Student: The target is a RidA family protein from Natrialbaceae: MENEQIAESRPVRASESSRKQRDGSAFTGAFGKKTGSSDLLFLEGTLPEQDGEVARTEPPSRQLEICLENLEAELRRYGKDPSHVLQLTLYLADMDAYRSVNETYEEFFDETQPARTTVGVCELLGGAAVTIDGVVAIE

The starting nanobody is: EVQLVESGGGLVQPGRSLTLSCAASGFSGTFRTVGWYRQAPGKQRELVAAIGEVLTEYADSVKGRFTISRDNAKNSIYLQMNSLRPEDTALYYCAAGTGFISQMKYWGQGTQVTVSS

This is the structural model for those sequences.
């Protein structure tokens, strides 16, 4: 019954006005994203793995590219694509990389954005500079 | 304006080979993602092959028979199609984008490939 009024996932527009400069830096991500389905897939952390190895020597923005491509490939196995991602957490080992990582992120998520939390951490698995996880709408 | 122009389509017999080419113009730099899609009459457009930053993807139906490649110096994208089958008959589109393979931003007009005995 609830699905009839919310037929497909899309960003909640209220978040666009709240994405403005809160601390002098631009933030990326929708405030929230609704689903029209009752089932969710919770993703494990996605490492910037290439050929079975963490690409730890690549720049952080390149590591994000690898994570996002890996995410897309896995989503495809469930018949989904990045527009079905509801929420994404971006982990950075060094917040000094935020702007370059965010610029790359915005090139990938230019029209349909999940809700996003960005967290700086001391260390990431495998020596990664960037990892991601998230929640995906499935049917 | 960005333009993608496909060439190399045609009529071929089953089991033969064909190479599609795509020339890109009007974009400064290189695309993060490039690919080939196809659409048979009455069907939805489907991914054939794509090159991302780290992954090269192929549809299951073409894996082992088709090879996608790119030449950044020539701004060109290629699809080598070997062991062609009648079910490969479709309009083949070149596509390019700046992010996800599923969200290609630029599309060519398409080149027809017909495989019939």
């Amino acid at each position: 019954m609830e699905n009839e009024q919310i037929a497909e996932s899309r960003p909640v527009r209220a978040s666009e006005s709240s994405r403005k400069q809160r601390d002098g830096s631009a933030f990326t991500g929708a405030f929230g994203k609704k689903t029209g389905s009752s089932d969710l897939l919770f993703l494990e952390g996605t490492l910037p793995e290439q050929d079975g190895e963490v690409a730890r020597t690549e720049p952080p923005s390149r590591q994000l590219e690898i994570c996002l491509e890996n995410l897309e490939a896995e989503l495809r196995r469930y018949g989904k694509d990045p527009s079905h991602v509801l929420q994404l957490t971006l982990y950075l080992a060094d917040m000094d990389a935020y702007r370059s990582v965010n610029e790359t992120y915005e090139e990938f998520f230019d029209e349909t954005q999940p809700a996003r939390t960005t967290v700086g951490v001391c260390e990431l698995l495998g020596g990664a500079a960037v990892t991601i996880d998230g929640v995906v709408a499935i049917e | 304006e960005v333009q993608l122009v496909e060439s190399g389509g045609g009529l071929v017999q089953p089991g033969r080979s064909l190479t599609l080419s795509c020339a890109a113009s009007g974009f400064s730099g290189t695309f993060r993602t490039v690919g080939w899609y196809r659409q048979a009459p009455g069907k939805q457009r489907e991914l054939v092959a794509a090159i991302g930053e780290v992954l090269t993807e192929y549809a299951d139906s073409v894996k082992g028979r088709f090879t996608i490649s790119r030449d950044n110096a020539k701004n060109s994208i290629y699809l080598q199609m070997n062991s062609l089958r009648p079910e490969d008959t479709a309009l083949y589109y070149c596509a390019a984008g700046t992010g996800f393979i599923s969200q290609m931003k630029y599309w060519g007009q398409g080149t027809q490939v017909t495989v019939s005995s």

Tutor: All structures and outcomes here are computed predictions rather than measurements, and real binding may differ.

Student: Numbering each chain sequentially, is the nanobody variant with Gly52 to Tyr and Ile101 to Val a stronger binder than the starting design?

Tutor: No, it is predicted to be far weaker. Originally, Gly52 in CDR2 grazes target Glu69, and the backbone of Ile101 in CDR3 hydrogen-bonds to target Glu72. The variant cannot be placed reliably on the target. Tyrosine may be too bulky for a glycine site, but neither mutation is tested alone.

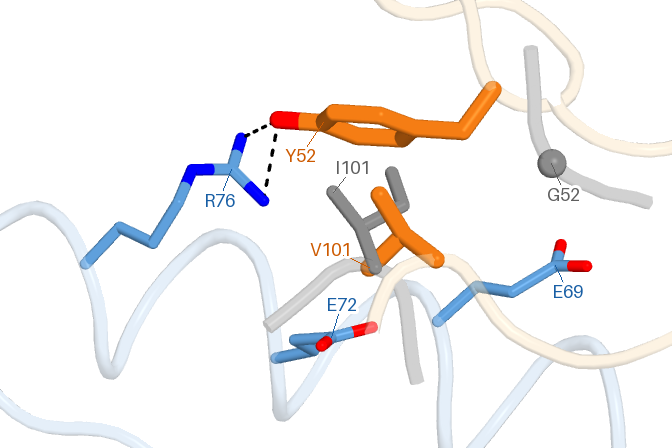
Gly52 to Tyr and Ile101 to Val, with old side chains in gray, new ones in orange, and target Glu69, Glu72 and Arg76 in blue. These views use one predicted model apiece and draw its polar contacts as dashes; the text counts only contacts that most of the models share.

Student: Gain, loss or no change from Gly99 to Tyr with Ile101 to Tyr?

Tutor: A large predicted loss. The binder's Gly99 lightly touches target Glu107 and Phe108, and with the tyrosines no convincing complex forms. The rings may crowd CDR3 and disturb its backbone bond to target Glu72, though either could be responsible.

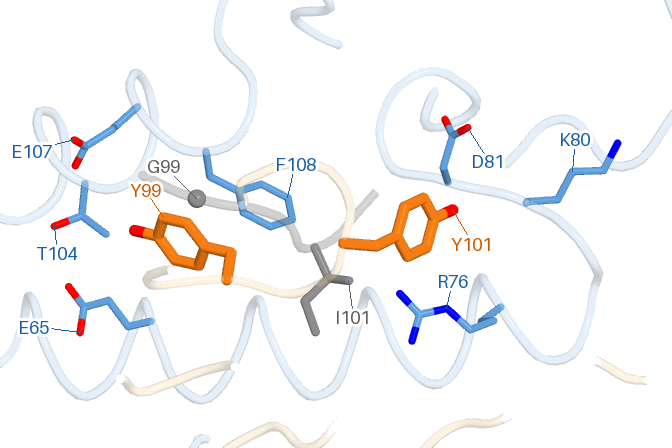
Gly99 to Tyr and Ile101 to Tyr, with target residues including Arg76, Asp81, Glu107 and Phe108.

Student: How does the Arg32 to Trp variant fare against the starting design?

Tutor: It is expected to fare far worse. Arg32 in CDR1 forms salt bridges with target Glu65 and Glu107 and rests against target Phe108. With tryptophan, the binding arrangement becomes uncertain, probably because a bulky neutral ring cannot replace a positive charge between acidic residues.

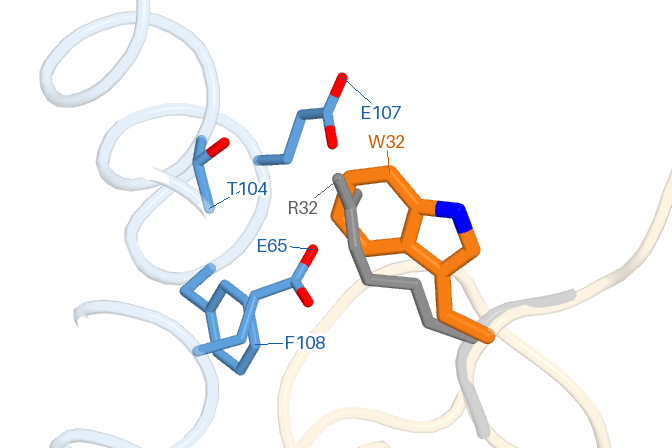
Arg32 to Trp, overlaid on the earlier pose, with target Glu65, Thr104, Glu107 and Phe108.

Student: Does the Gln103 to Phe variant outperform the starting design at binding?

Tutor: Yes, it is predicted to, and it becomes the current lead. Gln103 in CDR3 only skims the surface, whereas phenylalanine packs against target Pro82, Ser83, Phe109 and Thr112. The binder's Ser102 also gains contact with target Asp81. An aromatic ring likely covers this partly nonpolar patch better than a polar amide does.

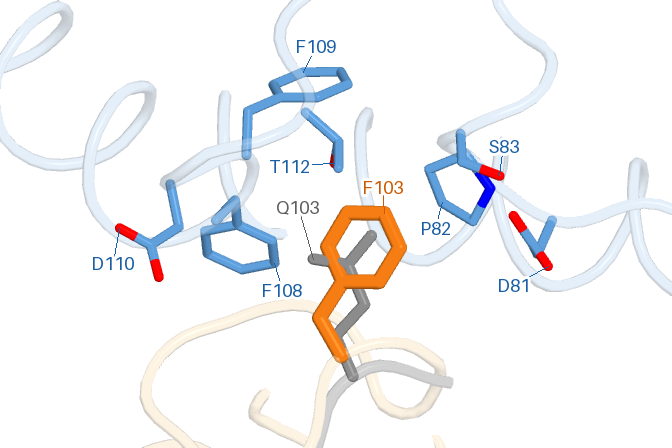
Gln103 to Phe, with target residues including Pro82, Ser83, Phe109 and Thr112.

Student: Does Glu57 to Gln compromise recognition of the target?

Tutor: No, predicted recognition improves, so Gln57 joins Phe103 in the current lead. Glu57 in CDR2 makes a salt bridge with target Arg76, while glutamine merely brushes target Ala73 and Arg76. The contacts do not explain why giving up that bridge helps.

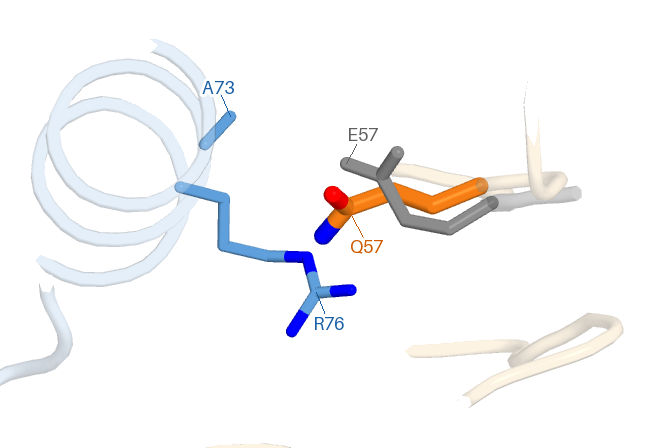
Glu57 to Gln, with target Ala73 and Arg76.

Student: Assess whether Thr33 to Asn with Gln57 to Glu damages binding.

Tutor: It does; predicted binding suffers. Binder position 33 has no consistent target contact with either residue. Glu57 regains its salt bridge with target Arg76, but the binder's Thr98 loses its hydrogen bond to the backbone of target Glu107, and its Phe103 loses contact with target Phe109 and Thr112. This agrees with the earlier preference for glutamine, although Asn33 may contribute.

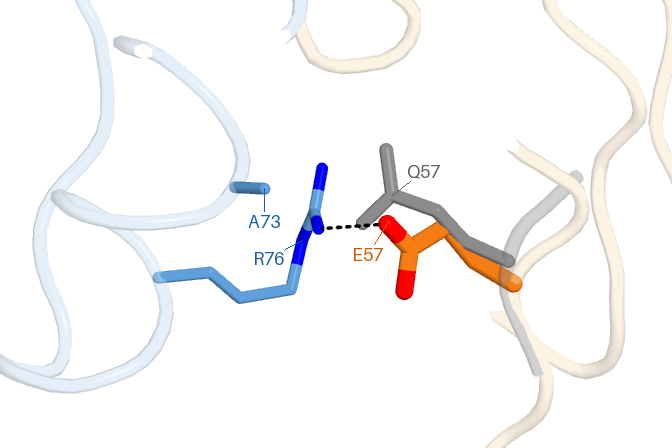
Gln57 to Glu, with target Ala73 and Arg76.

Student: Is the Phe103 to Ser variant a stronger binder than the current lead?

Tutor: No, it is modelled as weaker. The ring's packing against target Pro82, Ser83, Phe109 and Thr112 gives way to a faint touch on target Phe108. Serine seems too small and polar to cover the patch.

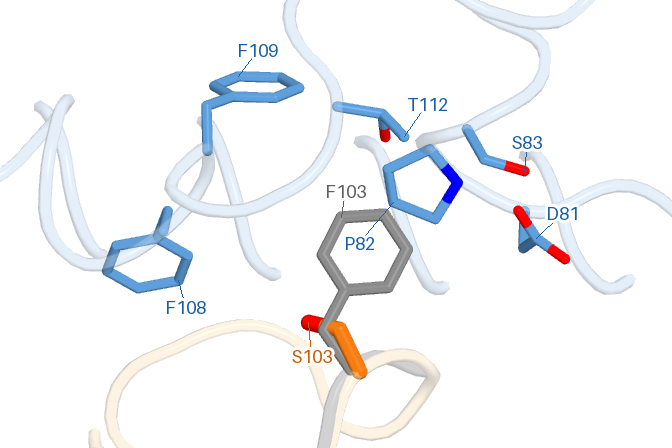
Phe103 to Ser, with target residues including Pro82, Ser83, Phe108 and Phe109.

Student: Gain, loss or no change from Leu55 to Lys with Phe100 to Met?

Tutor: A large computed loss. In the current lead, Leu55 lies against target Glu69 and bonds to it through the backbone, while Phe100 nestles among target Leu68, Glu72, Pro82, Phe108 and Phe109. The variant has no dependable placement. Flexible methionine may fill that largely hydrophobic pocket poorly, but its effect cannot be separated from the lysine's.

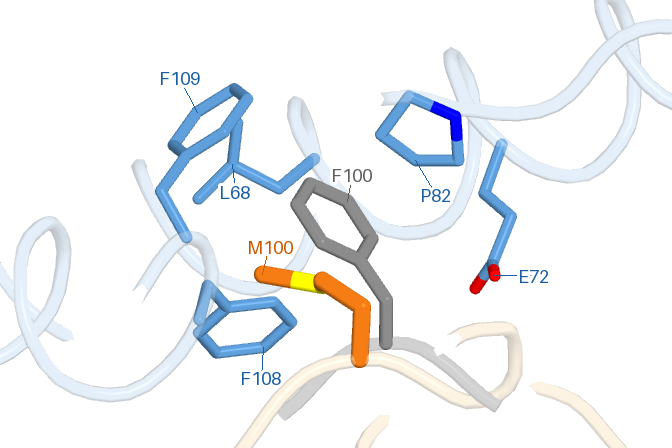
Phe100 to Met, overlaid on the earlier pose, with target Leu68, Glu72, Pro82, Phe108 and Phe109.

Student: Briefly, how does Thr98 to Lys with Phe103 to Gln fare?

Tutor: It fares worse than the current lead in the prediction. The binder's Thr98 hydrogen-bonds to the backbone of target Glu107, which lysine hardly contacts. Gln103 trades the ring's packing for glancing contacts with target Pro82, Phe108 and Asp110. Since glutamine is already known to be less favored there, the lysine's share is unclear.

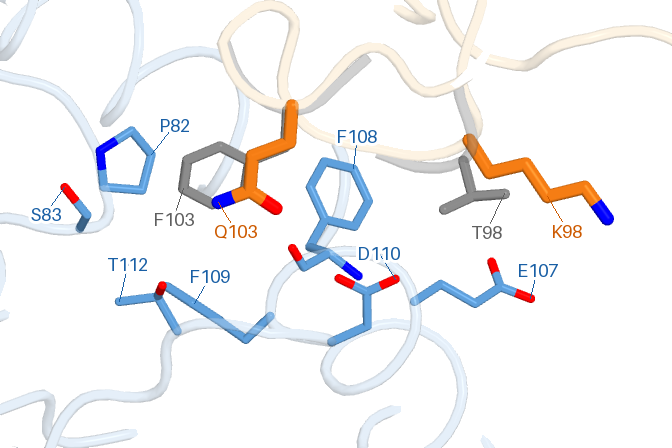
Thr98 to Lys and Phe103 to Gln, with target residues including Pro82, Glu107, Phe108 and Asp110.

Student: Does the Val54 to His variant outperform the current lead?

Tutor: No, it is expected to underperform by a wide margin. Val54 in CDR2 fits against target Gln50, Ile66 and Glu69, and its backbone hydrogen-bonds to that glutamate. Histidine leaves the complex poorly defined, suggesting that this spot suits a compact nonpolar side chain better than a larger polar ring.

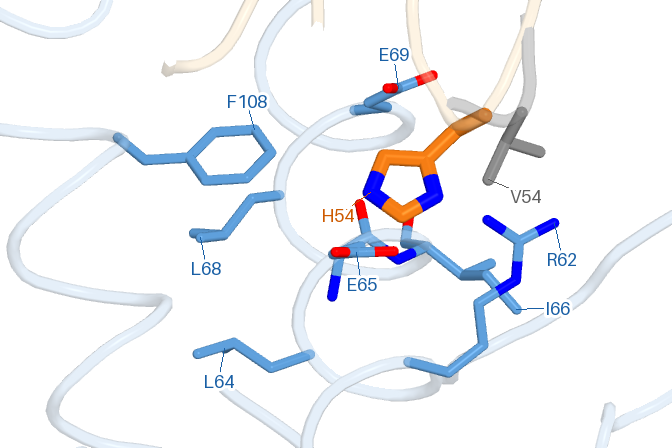
Val54 to His, overlaid on the earlier pose, with target residues including Glu65, Ile66 and Glu69.

Student: Does Phe100 to Asp compromise recognition?

Tutor: Yes, predicted recognition is severely compromised. Phe100 occupies the pocket lined by target Leu68, Pro82, Phe108 and Phe109, and with aspartate no reliable binding mode emerges. The likely costs are lost hydrophobic packing and a negative charge beside target Glu72. As a single mutation, it shows that this binder position matters in itself.

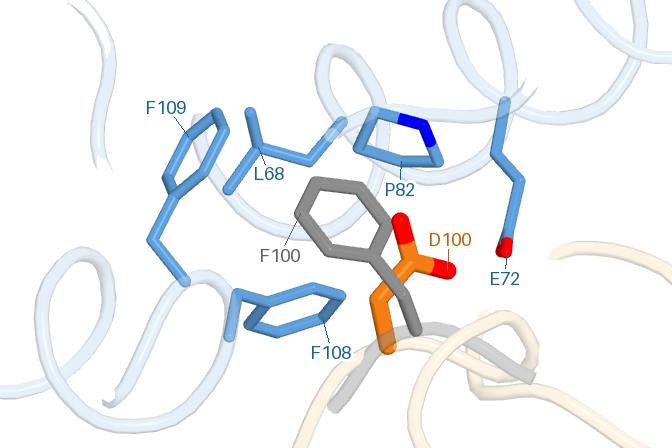
Phe100 to Asp, overlaid on the earlier pose, with target Leu68, Glu72, Pro82, Phe108 and Phe109.

Student: Assess whether Lys105 to Thr damages binding.

Tutor: It does; modelled binding suffers greatly. Lys105 in CDR3 forms a salt bridge with target Asp110, whereas threonine makes no lasting contact. The binder's Phe103 also loses its packing against target Phe109. The long, positive side chain may help hold this stretch of the loop in place.

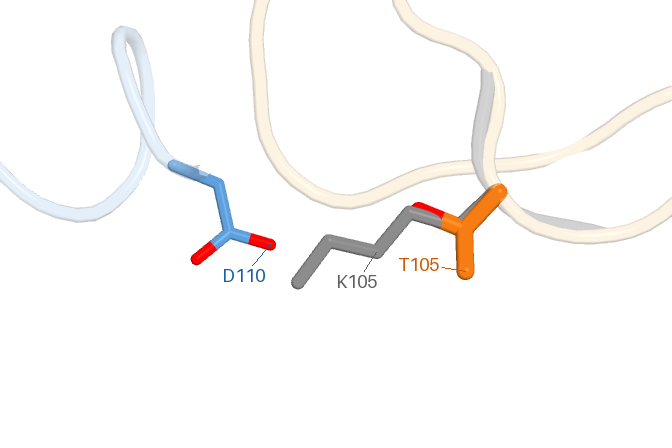
Lys105 to Thr, with target Asp110.

Student: Is the variant with Arg32 to Lys and Ser102 to His a stronger binder than the current lead?

Tutor: No, it is predicted to be much weaker. In the current lead, Arg32 pairs with target Glu65 and Glu107, while Ser102 hydrogen-bonds to target Glu72 and rests on target Asp81. The variant finds no trustworthy fit. Lysine keeps the charge but lacks arginine's broad bonding group, and histidine is much bigger than serine, so either could be the cause.

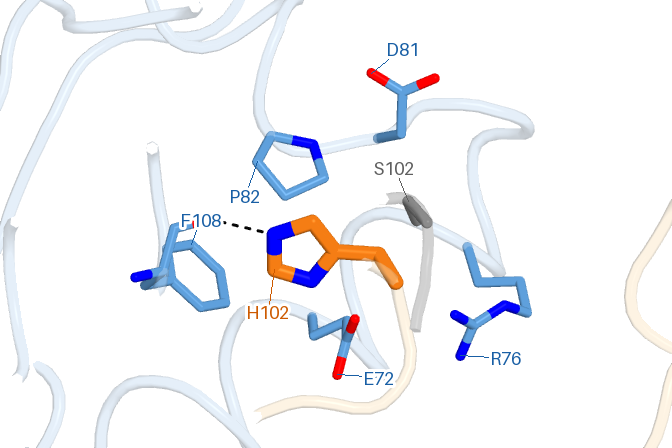
Ser102 to His, with target residues including Glu72, Arg76 and Asp81.

Student: Gain, loss or no change from Thr98 to Gly with Phe103 to Gln?

Tutor: A large expected loss. Gly98 lacks threonine's hydrogen bond to target Glu107, and Gln103 exchanges ring packing for a hydrogen bond to the backbone of target Phe108. Other binder residues shift too. Gly99 gains a backbone bond to target Glu107, and Phe100 leaves target Glu72 while picking up Glu65 and Glu69. Arg32 stops packing against target Phe108, as does Leu55 against target Glu69. The loop may be seated differently, with new contacts that fail to compensate.

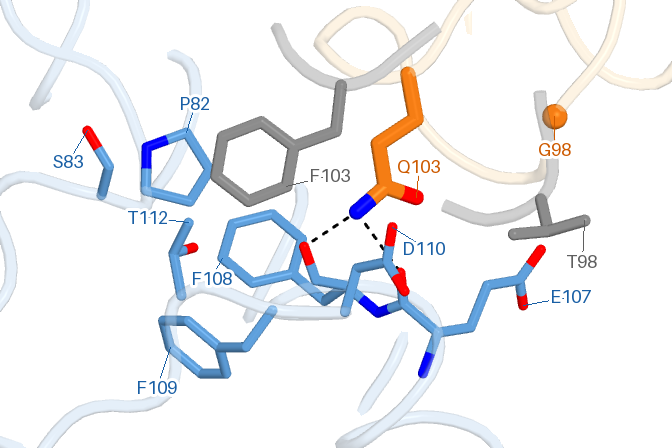
Thr98 to Gly and Phe103 to Gln, with target residues including Pro82, Glu107, Phe108 and Phe109.

Student: How does the Ser102 to Leu variant compare with the current lead?

Tutor: It fares far worse in the prediction. Leucine keeps the backbone bond to target Glu72 and the contact with target Asp81, but cannot make serine's side-chain hydrogen bond to Glu72. The binder's Phe103 also slips off target Phe109. Serine's hydroxyl, its small size or both appear important.

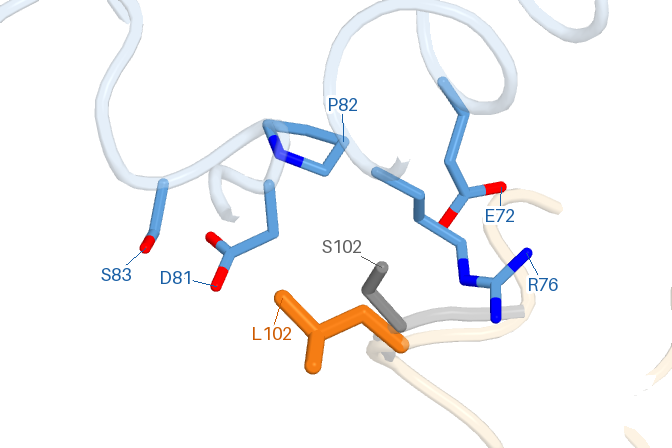
Ser102 to Leu, with target residues including Glu72, Asp81 and Pro82.

Student: Does the Ser102 to Asn variant outperform the current lead?

Tutor: No, it is computed to underperform badly. Serine engages target Glu72 through both backbone and side chain, whereas the asparagine variant yields no credible complex. Asparagine can donate hydrogen bonds, so polarity alone seems insufficient. Together with leucine and histidine, it points to a site with little room to spare.

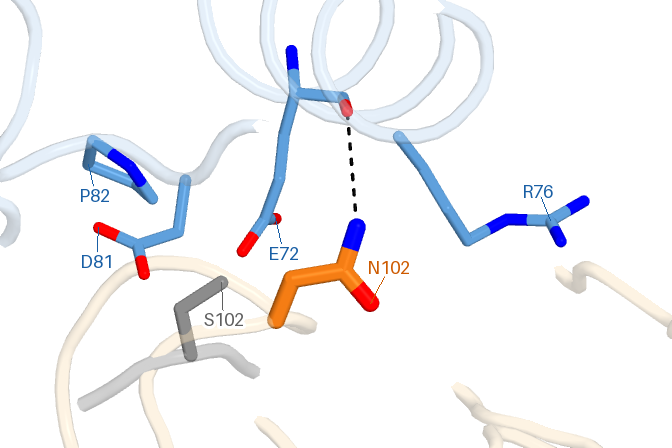
Ser102 to Asn, with target Glu72, Arg76, Asp81 and Pro82.

Student: Does Glu53 to Thr with Gln57 to Ile compromise recognition?

Tutor: No, predicted recognition improves, and both mutations are kept. Glu53 in CDR2 has a salt bridge with target Arg62 but sits near the like charge of target Glu65. Threonine retains the backbone bonds to target Arg62 and Glu69 and adds side-chain hydrogen bonds to both. Ile57 packs against target Arg76, which glutamine only brushes, though the binder's Leu55 loses its packing against target Glu69. Reduced repulsion and the new contacts may each help, but neither mutation can take sole credit.

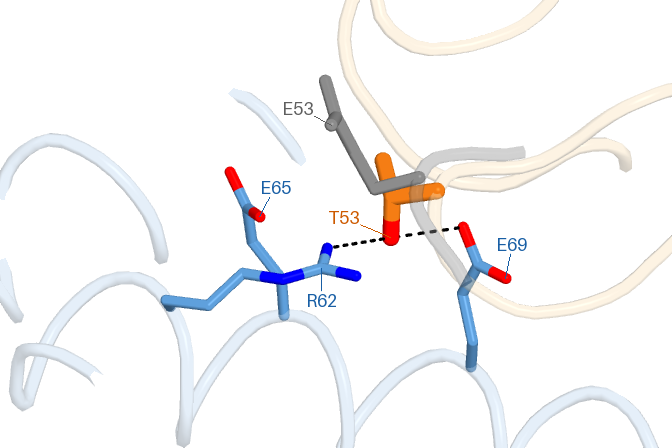
Glu53 to Thr, with target Arg62, Glu65 and Glu69.

Student: Which design ranks highest overall?

Tutor: The one carrying Glu53 to Thr, Glu57 to Ile and Gln103 to Phe relative to the start. It is predicted to bind far better than the starting design, with a confidently modelled interface. Its sequence is: EVQLVESGGGLVQPGRSLTLSCAASGFSGTFRTVGWYRQAPGKQRELVAAIGTVLTIYADSVKGRFTISRDNAKNSIYLQMNSLRPEDTALYYCAAGTGFISFMKYWGQGTQVTVSS

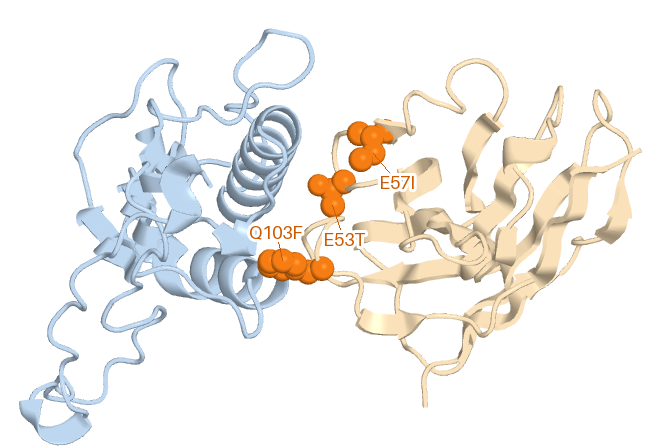
The whole final complex, with the target in pale blue, the binder in pale orange and side chains that differ from the start as orange spheres.

Student: What does this target want from a binder?

Tutor: The predictions favor aromatic packing from CDR3, with Phe100 in the pocket around target Leu68, Phe108 and Phe109, and Phe103 over target Pro82, Ser83, Phe109 and Thr112. Between them, they favor the small hydroxyl side chain of Ser102 facing target Glu72. In CDR1, Arg32 suits target Glu65 and Glu107. The binder's Lys105 is also worth keeping, although its salt bridge with target Asp110 is not evident in the final complex.

In CDR2, the predictions favor compact Val54 against target Ile66, backbone bonds to target Glu69, and the uncharged combination of Thr53 and Ile57 over glutamates, even though those form salt bridges. They argue against aspartate at binder position 100, larger residues at 102, serine or glutamine at 103, tryptophan at 32, histidine at 54 and threonine at 105. Tyrosine in place of the binder's Gly52 or Gly99 also looks risky, though that evidence comes only from paired mutations.